The target is probable plastid-lipid-associated protein 5, chloroplastic, from Arabidopsis thaliana.

Target sequence: IQAVFSFPPRNGGAEKRKQLKHELVEAIEPLERGATASPDDQLLIDQLARKVEAVNPTKEPLKSDLINGKWELIYTTSAAILQAKKPRFLRSLTNYQCINMDTLKVQRMETWPFYNSVTGDLTPLNSKTVAVKLQVFKILGFIPVKAPDGTARGELEITYVDEELRISRGKGNLLFILKMFDPTYRIPL

Starting nanobody, numbered sequentially along the chain: QLQLVETGGGLVKPGGSLRLSCVVSGFTSSTNFMAWVRQAPGKELEWVSSIILDDGKTYYEDSVKGRFTISTDNAKNTLYLQMSSLKPEDTAVYYCARLVIESWDGMTYHWGQGTQVTVSS

Every structure and outcome described here is computed rather than measured.

## Round 1: W104→V

The thing to know about W104→V is that it weakens the predicted interaction. In the binder's CDR3 loop, W104 lies against target V132, R153, G154, L156 and F176. The variant cannot be placed reliably, but valine probably fills this largely hydrophobic site less well. The starting design remains the current lead.

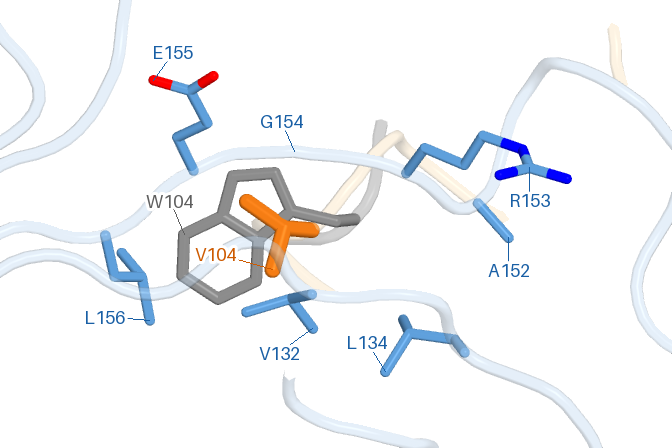
W104→V near target V132, G154 and L156, with the old side chain gray, the new one orange and target residues blue. Here and below, any dashes link polar atoms that lie close in one sampled model; a bond that most other predictions lack is treated as absent in the text.

## Round 2: W104→V, M107→Y, H110→Q

Should these CDR3 substitutions be adopted, the target is expected to be held about equally tightly. V104 loses target L156 and F176, while Y107 adds hydrogen bonds to the backbone of target N116 and S117. Q110 gives up a marginal contact with target K86. The tyrosine may offset the valine's cost, though its effect is not isolated. None is kept.

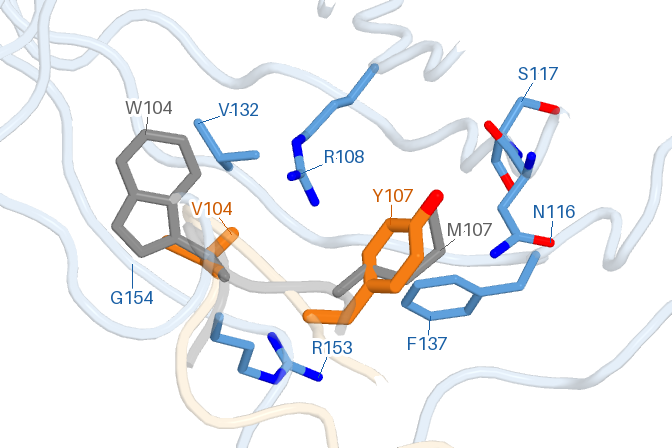
W104→V and M107→Y with target N116, S117, V132 and F137.

## Round 3: F33→T, M107→Y, Y109→Q

This combination leaves predicted affinity about as it is and is not retained. In the current lead, CDR1 residue F33 covers target I139, I143 and V145, and CDR3 residue Y109 meets target F114 and N116. Without a dependable model of the variant, any trade-offs remain unresolved.

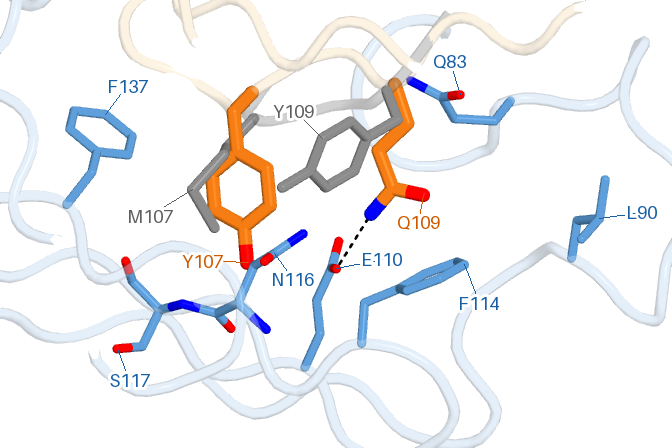
M107→Y and Y109→Q with target F114, N116 and F137.

## Round 4: F33→W, I52→A, M107→R

For these substitutions, the computed consequence is that binding worsens, and they are dropped. I52, in CDR2, originally grazes target I143 and V145. The new geometry is uncertain; extra bulk at 33, a shorter side chain at 52 or a charge near target F137 could each contribute.

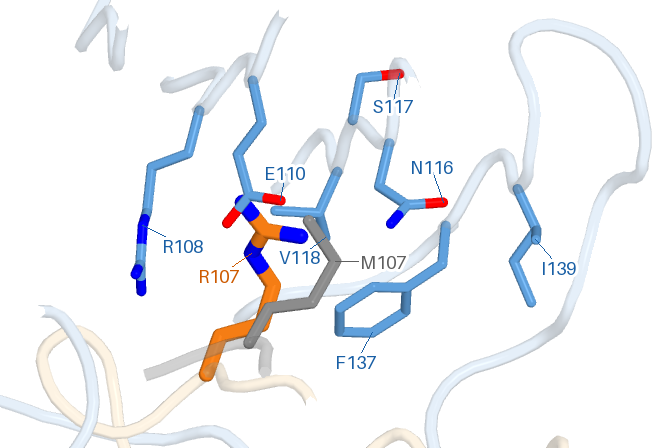
M107→R with target R108, E110, N116 and F137.

## Round 5: T31→Y, E102→N, T108→Y

The binder with these substitutions is a predicted hit comparable to the current lead, which stays. T31 in CDR1 and E102 in CDR3 lie at the interface's edge, while T108 rests on target A80 and Q83. These positions appear tolerant, although the new side chains cannot be located with confidence.

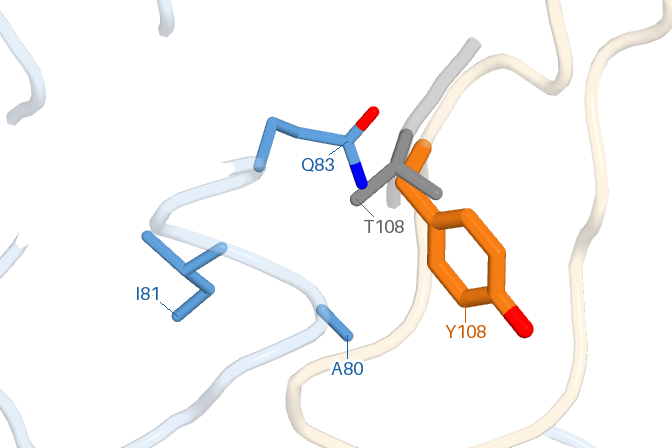
T108→Y with target A80, I81 and Q83.

## Round 6: S29→M, I52→M, S103→Q

The main finding for this set is that it slightly weakens the modelled interaction, so it is not kept. The original residues make only glancing contact: S29 (CDR1) and S103 (CDR3) near target T151, and I52 near target I143 and V145. No reliable structure explains the small decline.

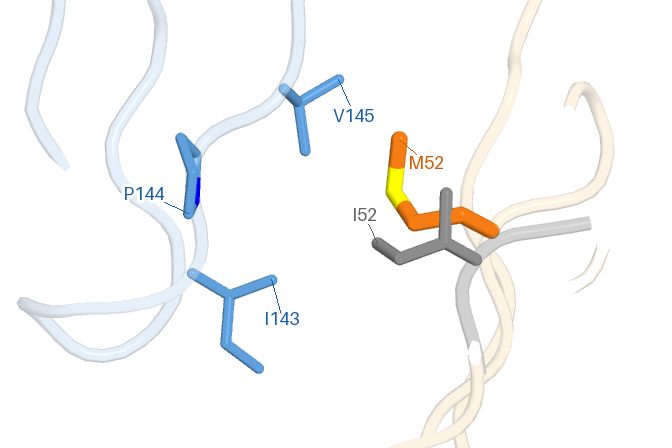
I52→M with target I143, P144 and V145.

## Round 7: W104→I, T108→H, Y109→L

With these substitutions, the target is predicted to be held about as tightly. The binder shifts, and I104 meets target V132, L156, L174 and F176. H108 hydrogen-bonds to the backbone of target A80, and L109 trades target F114 and N116 for I139 and L140. The rearrangement may compensate for the missing tryptophan ring. The current lead stands.

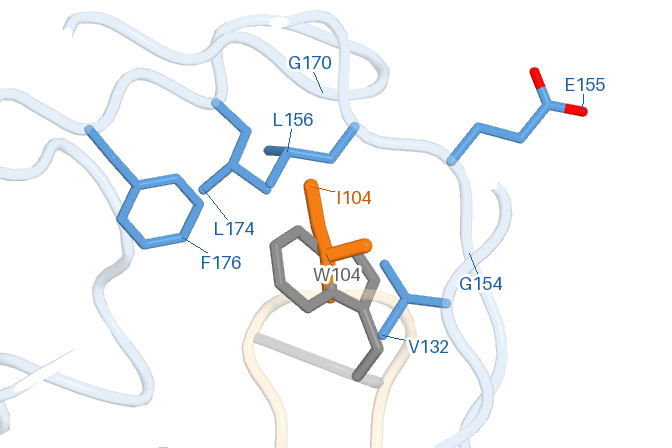
W104→I with target V132, L156, L174 and F176.

## Round 8: T108→S

T108→S leaves computed affinity essentially unchanged and is not adopted. Serine keeps contact with target Q83 but loses A80, suggesting that the threonine methyl group contributes little.

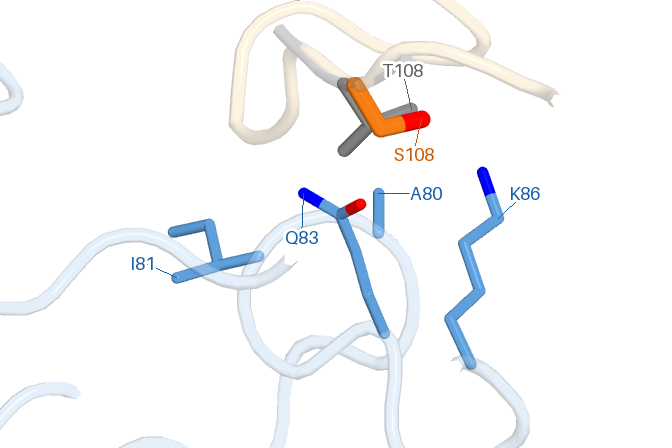
T108→S with target A80, I81, Q83 and K86.

## Round 9: K57→R

The consequence of K57→R is that predicted binding improves. The CDR2 lysine has no lasting target contact, whereas arginine hydrogen-bonds to the backbone of target P144. Its longer reach and guanidinium donors probably suit that carbonyl better. This variant becomes the current lead.

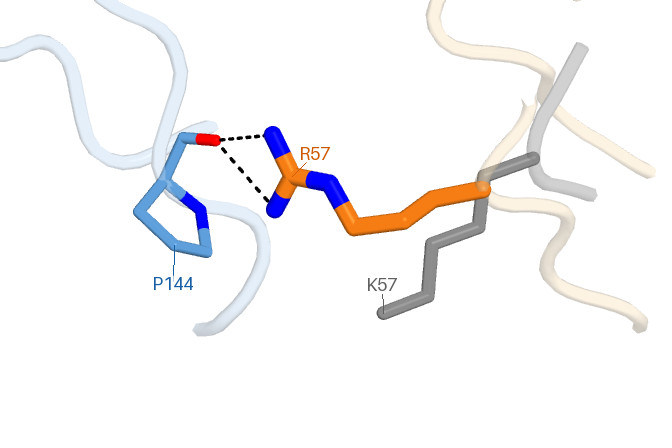
K57→R with target P144.

## Round 10: E102→F

The binder with E102→F is a computed hit on a par with the current lead. Glutamate only brushes target T151, while phenylalanine settles against target A80. Binder R57 and Y109 lose their hydrogen bonds to target P144 and K86, respectively, which may cancel the gain. E102 stays.

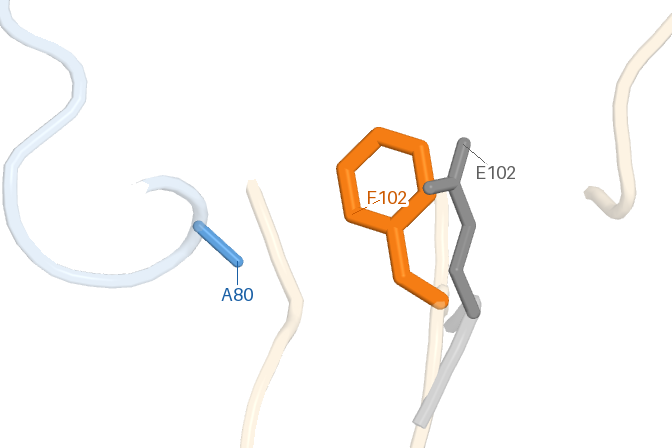
E102→F with target A80.

## Round 11: S29→L, R57→K, E102→S

What matters about this set is that it leaves the predicted interaction much the same. L29 has no stable target contact, and S102 remains peripheral. K57 forfeits the bond to target P144, and the contacts do not clearly explain why this costs so little here. The current lead keeps R57.

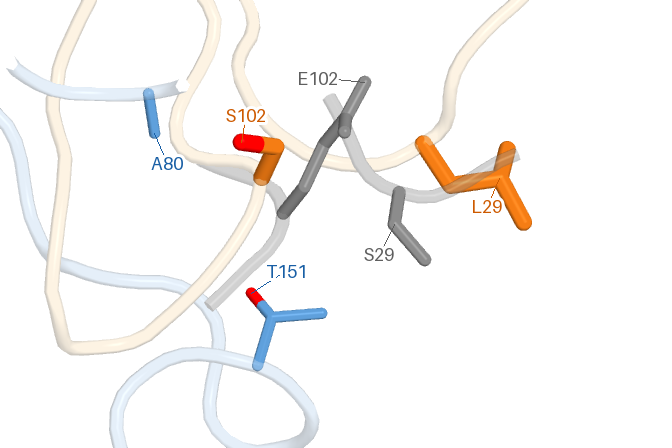
E102→S and S29→L with target A80 and T151.

## Round 12: N32→G, I101→S, M107→F

Should these substitutions be made, the modelled grip on the target stays similar. CDR1 position 32 makes no consistent contact either way. In CDR3, S101 loses isoleucine's contacts with target F137, P148 and T151, while F107 extends to target E110, S117 and V118. Loss and gain may balance, and none is carried forward.

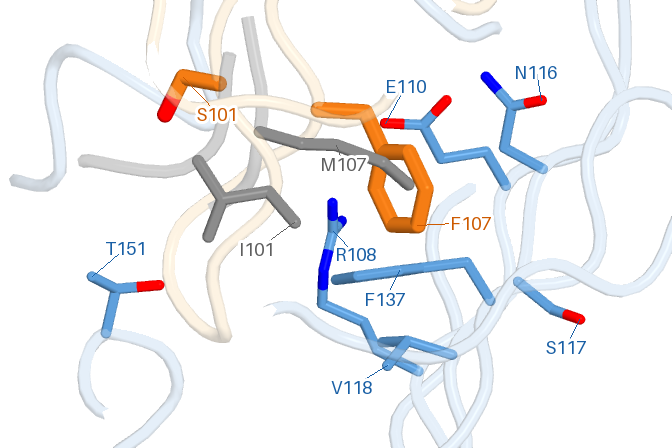
M107→F and I101→S with target E110, V118, F137 and T151.

## Round 13: F33→Y, I101→V, Y109→F

This combination greatly improves predicted affinity and becomes the current lead. Y33 and V101 keep their predecessors' target partners. F109 retains its backbone hydrogen bond to target K86 but leaves polar N116 for hydrophobic I139, which plausibly suits a ring lacking a hydroxyl. Binder L99 also gains target F137. No single substitution can be credited.

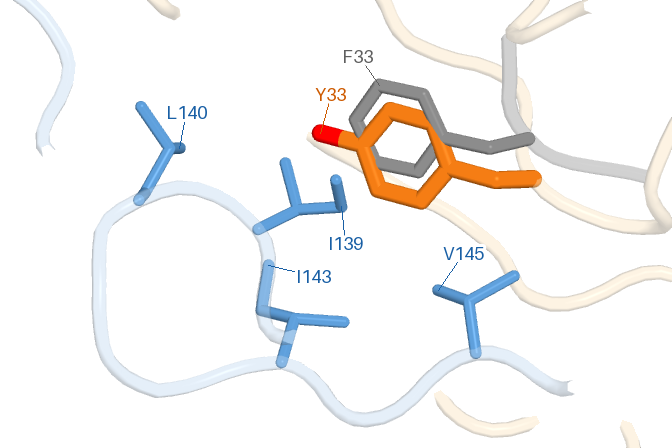
F33→Y with target I139, L140, I143 and V145.

## Round 14: N32→S, E102→T, M107→V

For these substitutions, the computed result is that binding improves, and all enter the current lead. S32 and T102 only skim target V145 and T151, respectively. V107 keeps target F137 but releases Q83 and N116. Binder W104 exchanges target A152 and L174 for R108 and L134, and its backbone bond to target T151 passes to binder S103. A resettled CDR3 may explain the joint gain.

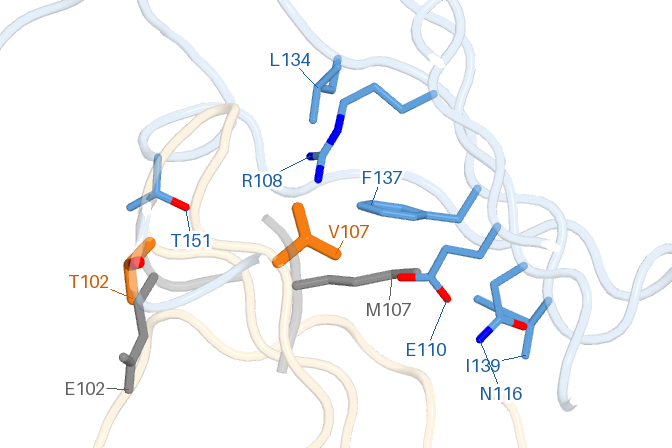
M107→V and E102→T with target R108, L134, F137 and T151.

## Round 15: V107→F

The binder with V107→F is a weaker predicted hit than the current lead, so V107 stays. The ring keeps target F137 and adds E110, N116 and V118, but binder V101 loses target A152, and the backbone bond to target T151 returns from binder S103 to W104. Aromatics at 107 are tolerated in earlier combinations, so the cost may reflect disturbance of the loop arrangement that accompanies valine.

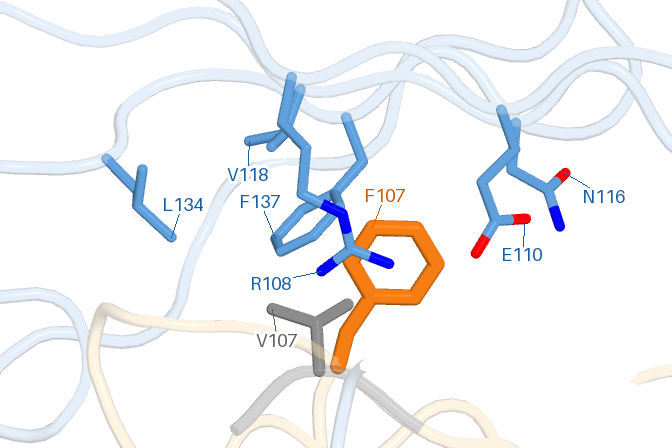
V107→F with target E110, N116, V118 and F137.

## Final design

The best design comes from round 14 and is predicted to bind far better than the start, with a confidently modelled interface. It carries N32→S, F33→Y, K57→R, I101→V, E102→T, M107→V and Y109→F.

Final sequence: QLQLVETGGGLVKPGGSLRLSCVVSGFTSSTSYMAWVRQAPGKELEWVSSIILDDGRTYYEDSVKGRFTISTDNAKNTLYLQMSSLKPEDTAVYYCARLVVTSWDGVTFHWGQGTQVTVSS

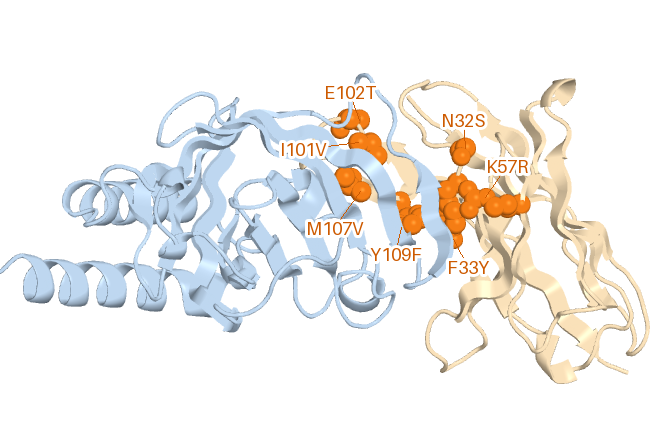
The final complex, with the target pale blue, the binder pale orange and side chains that differ from the start as orange spheres.

The predictions favor broad hydrophobic coverage supported by hydrogen bonds to the target's backbone. Binder position 104 suits a large hydrophobic residue, with tryptophan lying among target V132, L134, L156 and F176. Aromatic Y33, Y59 and F109 and aliphatic L99, V101 and V107 cover the target's strands around F137, I139 and I143. Framework L45 and W47, never varied, meet further hydrophobic target residues, including L90, F114 and F142. Arginine at binder position 57 reaches the backbone of target P144, while binder positions 102 and 108 accept varied side chains.

The predictions disfavor shrinking W104 to valine on its own or enlarging V107 to phenylalanine in the final loop. Added contacts do not by themselves improve predicted binding, and the largest gain comes from a conservative set that keeps 33 and 109 aromatic and 101 aliphatic.